Interviewer: The target is a DUF1127 domain-containing protein from Rhodobacterales: MANMNTLAPHVSGSTFGQVIIDTIADLRDRRAQRAVYRRVYNELSAMGPRELADIGISRNNIAEIAKQSAYGL

The starting design is an 80-residue minibinder: MIIALIALIEIAIREVERKSPHSGKGVIRLGRRLLKEARRKQRRAEREGSKKAYKRAAKQIAEAYKELQREIEKLERAAQ

Computed backbone of the complex, before any changes:
Amino acid sequence: MANMNTLAPHVSGSTFGQVIIDTIADLRDRRAQRAVYRRVYNELSAMGPRELADIGISRNNIAEIAKQSAYGL
Amino acid sequence: MIIALIALIEIAIREVERKSPHSGKGVIRLGRRLLKEARRKQRRAEREGSKKAYKRAAKQIAEAYKELQREIEKLERAAQ
């Protein structure tokens, strides 16, 4: 288990305890990110054409905007 | 609608931070002030709970987003 899959091992105190804590936090973060994606996507999708045009948003970009909001991409 | 508009403001601030971290400092400060105000408007609408309160807040936050976009456009023109 060299550093082939990651940049550095996550060590602070107990190695197994820290890996378990990091894994639980990561799963919770991914769930929260998906919730942000869905809410932004749904709200933009529900806007009428005039509302979207007023704020300069194309329906074609709704998915990308939701992705940027949720994941920072 | 309010959550999406706040997300748009957040995305716009992040883009200025990435593209113009030094020349965009004034616009970043404006964006953060507008974001803070937008979150206050969101909380006020949630306390009132009526459709009218939510529509008023959404309109105000949309105007804040458009103001931020105009300042970003000025920044981009000045950088040419």

How does it sit?

Designer: All structures and effects here are computed, with no experimental confirmation. The binder's first helix lies across the target's Val40, Leu44, Met47, Ile57 and Ile65, and the backbone of its first four residues hydrogen-bonds to the target's Glu43. Its third helix meets the target's Asp54 and Ile55. This design is the template until a mutant is predicted to beat it.

Interviewer: The binder's Ala7, in the first helix, grazes the target's Val40 and Ser69. Does A7S hurt binding?

Designer: No, predicted binding is essentially unchanged. Serine, nearly as small, brushes the same pair. Alanine stays.

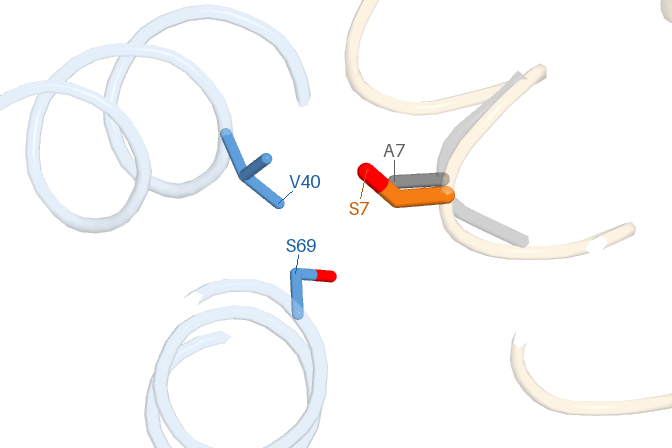
A7S beside the target's Val40 and Ser69, with the old side chain gray, the new one orange and target residues blue. In every panel, a dashed line is a polar contact in that particular model; a bond that most other predictions lack is treated as absent in the text.

Interviewer: A7T, at that same lightly touching spot: keep or toss?

Designer: Toss; predicted binding is far worse, and no reliable pose emerges. Since serine's hydroxyl is tolerated, threonine's extra bulk and branching are the likely trouble.

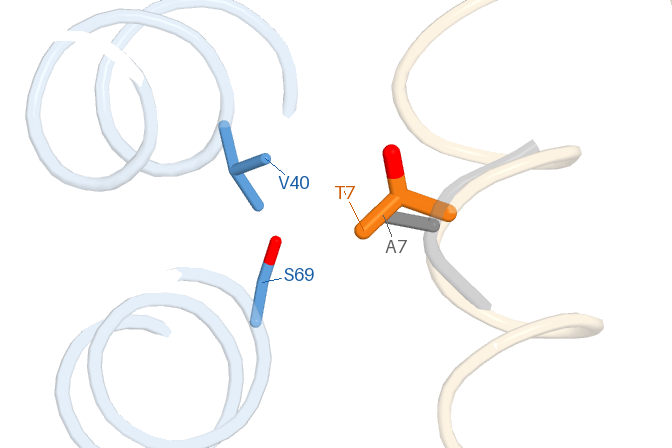
A7T with the target's Val40 and Ser69.

Interviewer: The binder's Leu8 rests against the target's Ile57 and Ile65. What does L8M do?

Designer: It weakens predicted binding and leaves the pose uncertain. Methionine is also hydrophobic, but its flexible, unbranched chain may fit these isoleucines less snugly.

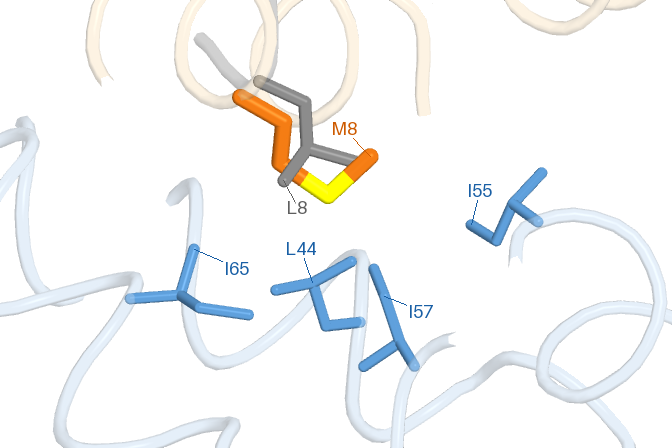
L8M among the target's Leu44, Ile55, Ile57 and Ile65.

Interviewer: In the binder's third helix, Lys66 lies against the target's Asp54 and forms a salt bridge with it. Is K66R better or worse than the template?

Designer: Worse, as modelled. Arginine only skims Asp54 and Ile55, and the bridge disappears. The binder's Glu63 also leaves the like-charged Asp54, evidently without compensating. Positive charge alone seems insufficient; geometry probably matters too.

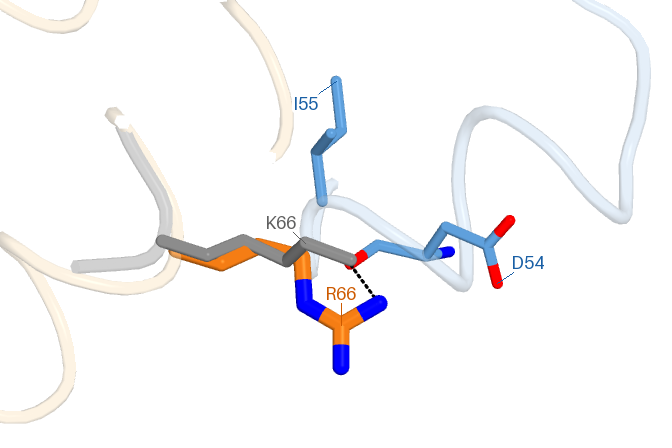
K66R with the target's Asp54 and Ile55.

Interviewer: The binder's Leu5 touches the target's Met47. What's the likely effect of L5F?

Designer: Likely a loss in binding. Phenylalanine reaches both Met47 and Ile55, but the binder's Ile2 loses its backbone bond to Glu43, and its Glu63 and Lys66 ease away from Asp54. The ring may nudge the binder out of place.

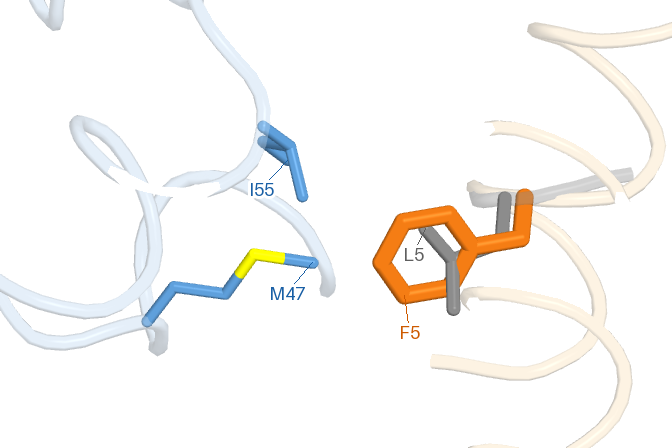
L5F with the target's Met47 and Ile55.

Interviewer: Back to the binder's Lys66, which pairs with the target's Asp54. Does K66E push affinity up or down?

Designer: Far down in the prediction, with no trustworthy pose. Glutamate presumably turns attraction to Asp54 into repulsion.

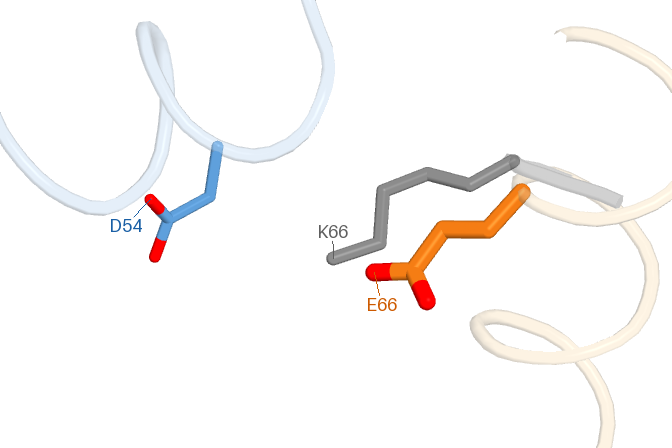
K66E with the target's Asp54.

Interviewer: The binder's Ala62, also in the third helix, just reaches the target's Ile55. Does A62K hurt binding?

Designer: No, it is predicted to help, and this mutant becomes the template. Lysine forms a second salt bridge with Asp54 and lies against Ile55, so its charged tip and hydrocarbon stem both seem useful. The binder's Glu63 also leaves Asp54. These gains apparently outweigh Leu5 losing Met47 and Lys66 losing its packing, though not its bridge, with Asp54.

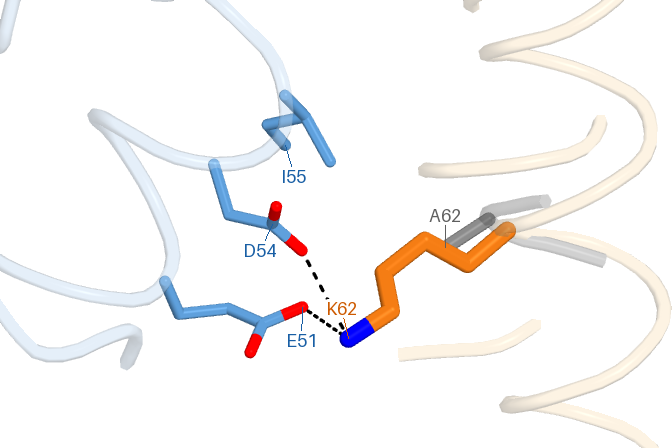
A62K with the target's Glu51, Asp54 and Ile55.

Interviewer: The binder's Ile3 now leans on the target's Arg39, with its backbone bonded to Glu43. I3V: keep or toss?

Designer: Keep; predicted binding improves, so valine joins the template. It makes the same contacts, which leaves the gain unexplained.

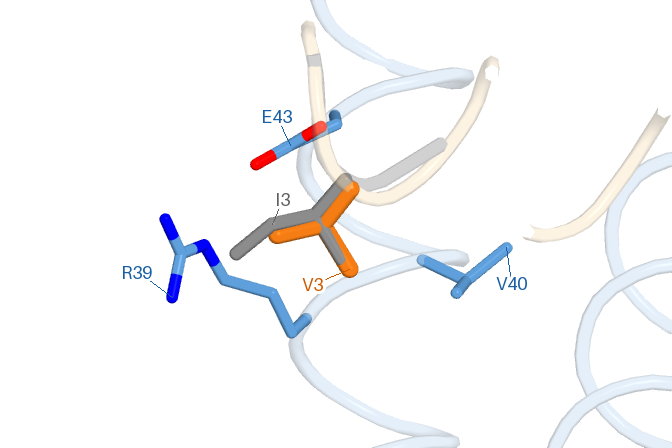
I3V with the target's Arg39, Val40 and Glu43.

Interviewer: What does V3R do, replacing that valine beside the target's Arg39 and Glu43?

Designer: It weakens predicted binding greatly. Arginine keeps the backbone bond and lies against both residues, but brings its positive charge close to Arg39. Repulsion is the likely cost.

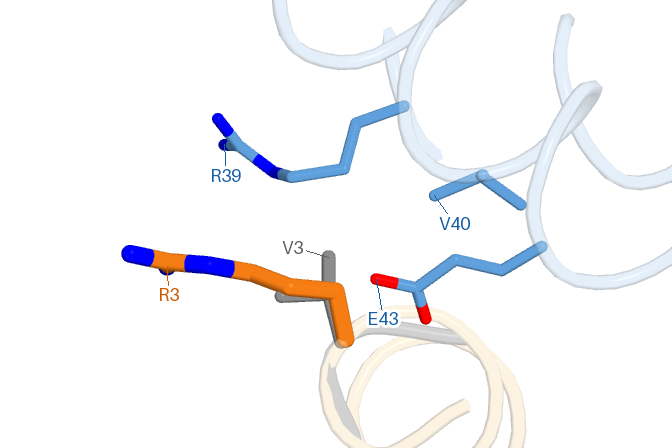
V3R with the target's Arg39, Val40 and Glu43.

Interviewer: The binder's Met1, just ahead of the first helix, touches the target's Met47 and Glu51 and bonds to Glu43 through its backbone. Is M1P better or worse?

Designer: Better, by prediction, and it enters the template. Proline keeps only the Met47 contact. The binder's Ala4 gains contact with the target's Val40, while its Ile11 loses the target's Ile65. The contacts offer no clear reason, though proline's rigid ring may steady the start of the helix.

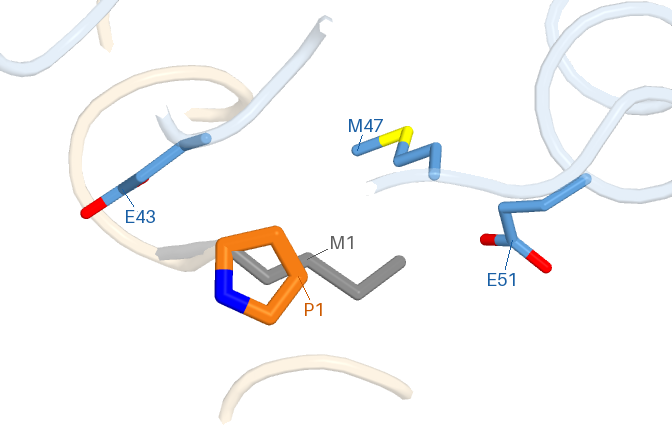
M1P with the target's Glu43, Met47 and Glu51.

Interviewer: The binder's Lys52, in the third helix, has no lasting target contact. What's the likely effect of K52A?

Designer: Likely no real change. Alanine makes no steady contact either, and the template stands.

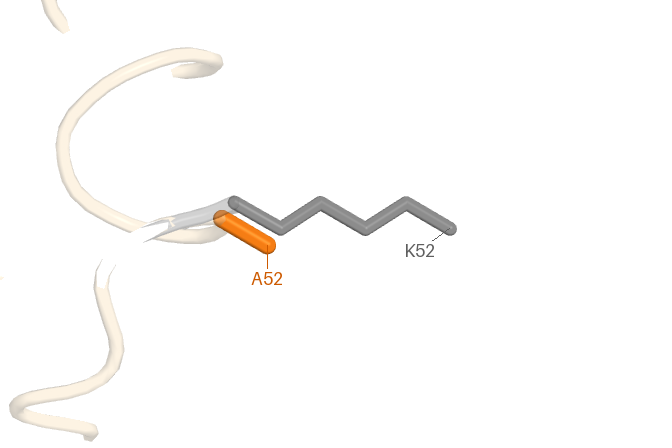
K52A, with no target residue close enough to draw.

Interviewer: The binder's Glu73, later in that helix, is also clear of the target. Does E73R push affinity up or down?

Designer: Neither, as computed, so glutamate stays. Arginine finds no partner, and the charge reversal is probably too remote to matter.

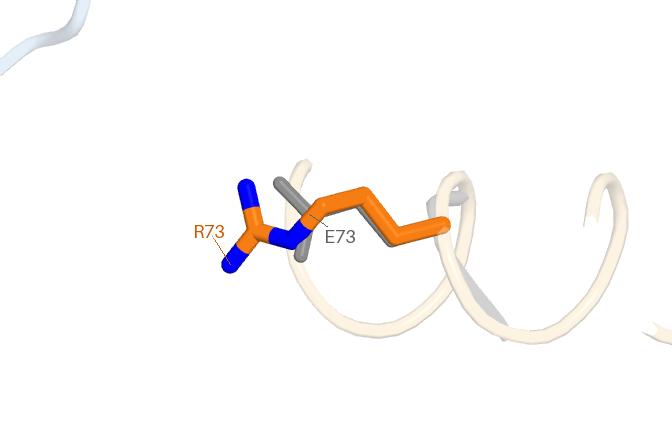
E73R, with no target residue near enough to show.

Interviewer: Its neighbour Lys74 also lacks a steady target contact. Does K74R hurt binding?

Designer: No, modelled binding is about the same. Arginine keeps the charge and remains off the interface. Lysine stays.

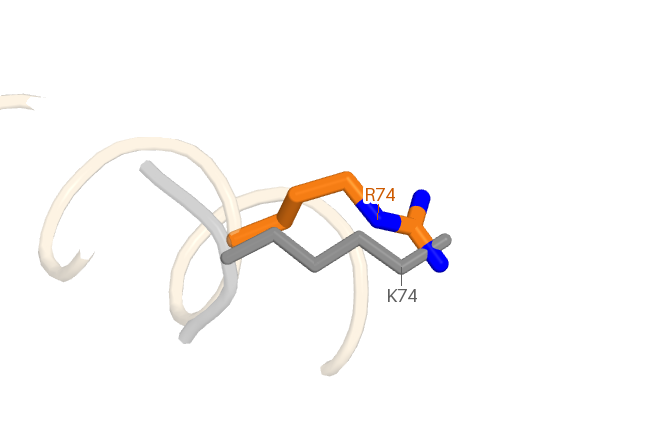
K74R, with no target residue in drawing range.

Interviewer: The binder's Tyr54, in the third helix, makes no consistent target contact. Y54R: keep or toss?

Designer: Either; predicted binding is unaffected, so the template keeps tyrosine. Arginine doesn't engage the target, and although the binder's Ile11 regains the target's Ile65, no clear benefit follows.

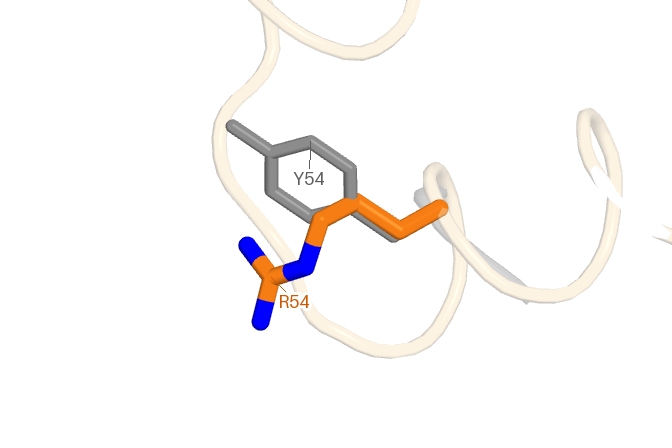
Y54R, with no target residue close enough to draw.

Interviewer: The binder's Tyr65 sits against the target's Ile55. What does Y65D do?

Designer: It sharply weakens predicted binding. The binder adopts a different pose, in which aspartate holds no steady contact. A short, charged side chain probably cannot cover Ile55 as the ring does, and the target's neighbouring Asp54 may repel it.

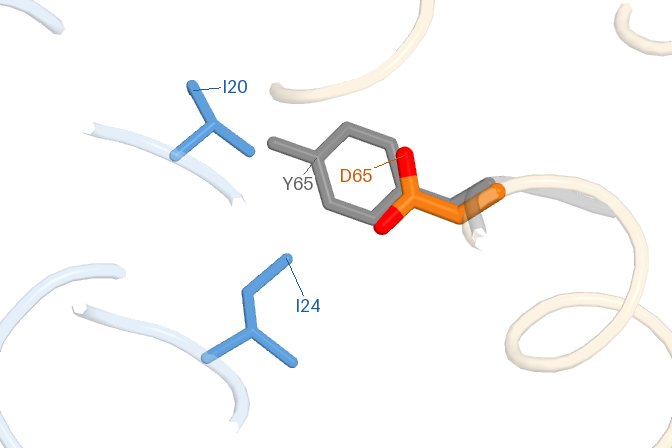
Y65D, with the old binder laid onto the new pose and the target's Ile20 and Ile24 drawn.

Interviewer: The binder's Arg14, in the first helix, hydrogen-bonds to the backbone of the target's Gln68. Is R14M better or worse?

Designer: Neither; predicted binding looks about equal. Methionine loses that bond and gains no stable contact, suggesting the bond contributes little. Arginine stays.

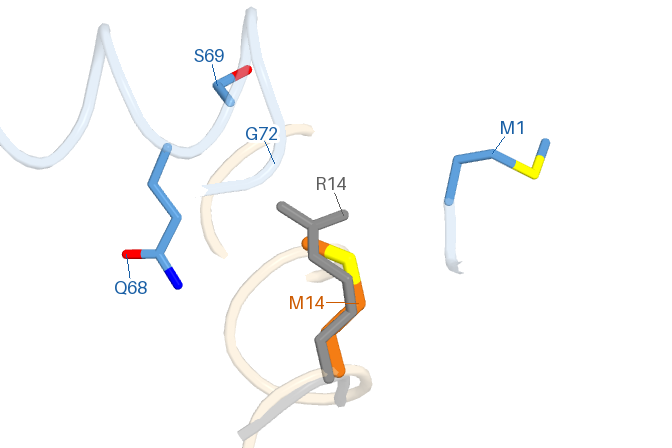
R14M with the target's Met1, Gln68, Ser69 and Gly72.

Interviewer: Which design comes out best?

Designer: The one carrying M1P/I3V/A62K, predicted to bind far better than the start, with a confidently modelled interface: PIVALIALIEIAIREVERKSPHSGKGVIRLGRRLLKEARRKQRRAEREGSKKAYKRAAKQIKEAYKELQREIEKLERAAQ

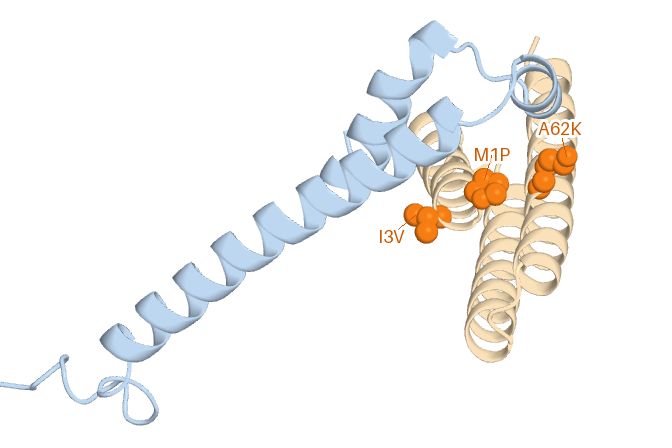
The final complex, with the target pale blue, the binder pale orange and side chains that differ from the start as orange spheres.

Interviewer: What does this target want from a binder?

Designer: The predictions favor a closely fitted, hydrophobic first helix. The binder's Pro1 meets the target's Met47, Val3 meets Arg39, and Ala4 meets Val40 and Leu44, while the backbone at positions 3 and 4 bonds to Glu43. The binder's Leu8 rests on the target's Ile57 and Ile65, and its Ile11 on Gln68 and Ser69. Position 7 should stay as small as alanine or serine.

From the third helix, they favor lysines at 62 and 66 to pair with the target's Asp54, and Tyr65 to cover Ile55.

They disfavor arginine at binder positions 3 and 66, phenylalanine at 5, threonine at 7, methionine at 8, and acidic residues at 65 or 66. The substitutions at 14, 52, 54, 73 and 74 leave predicted binding about level, so those positions look freer to vary.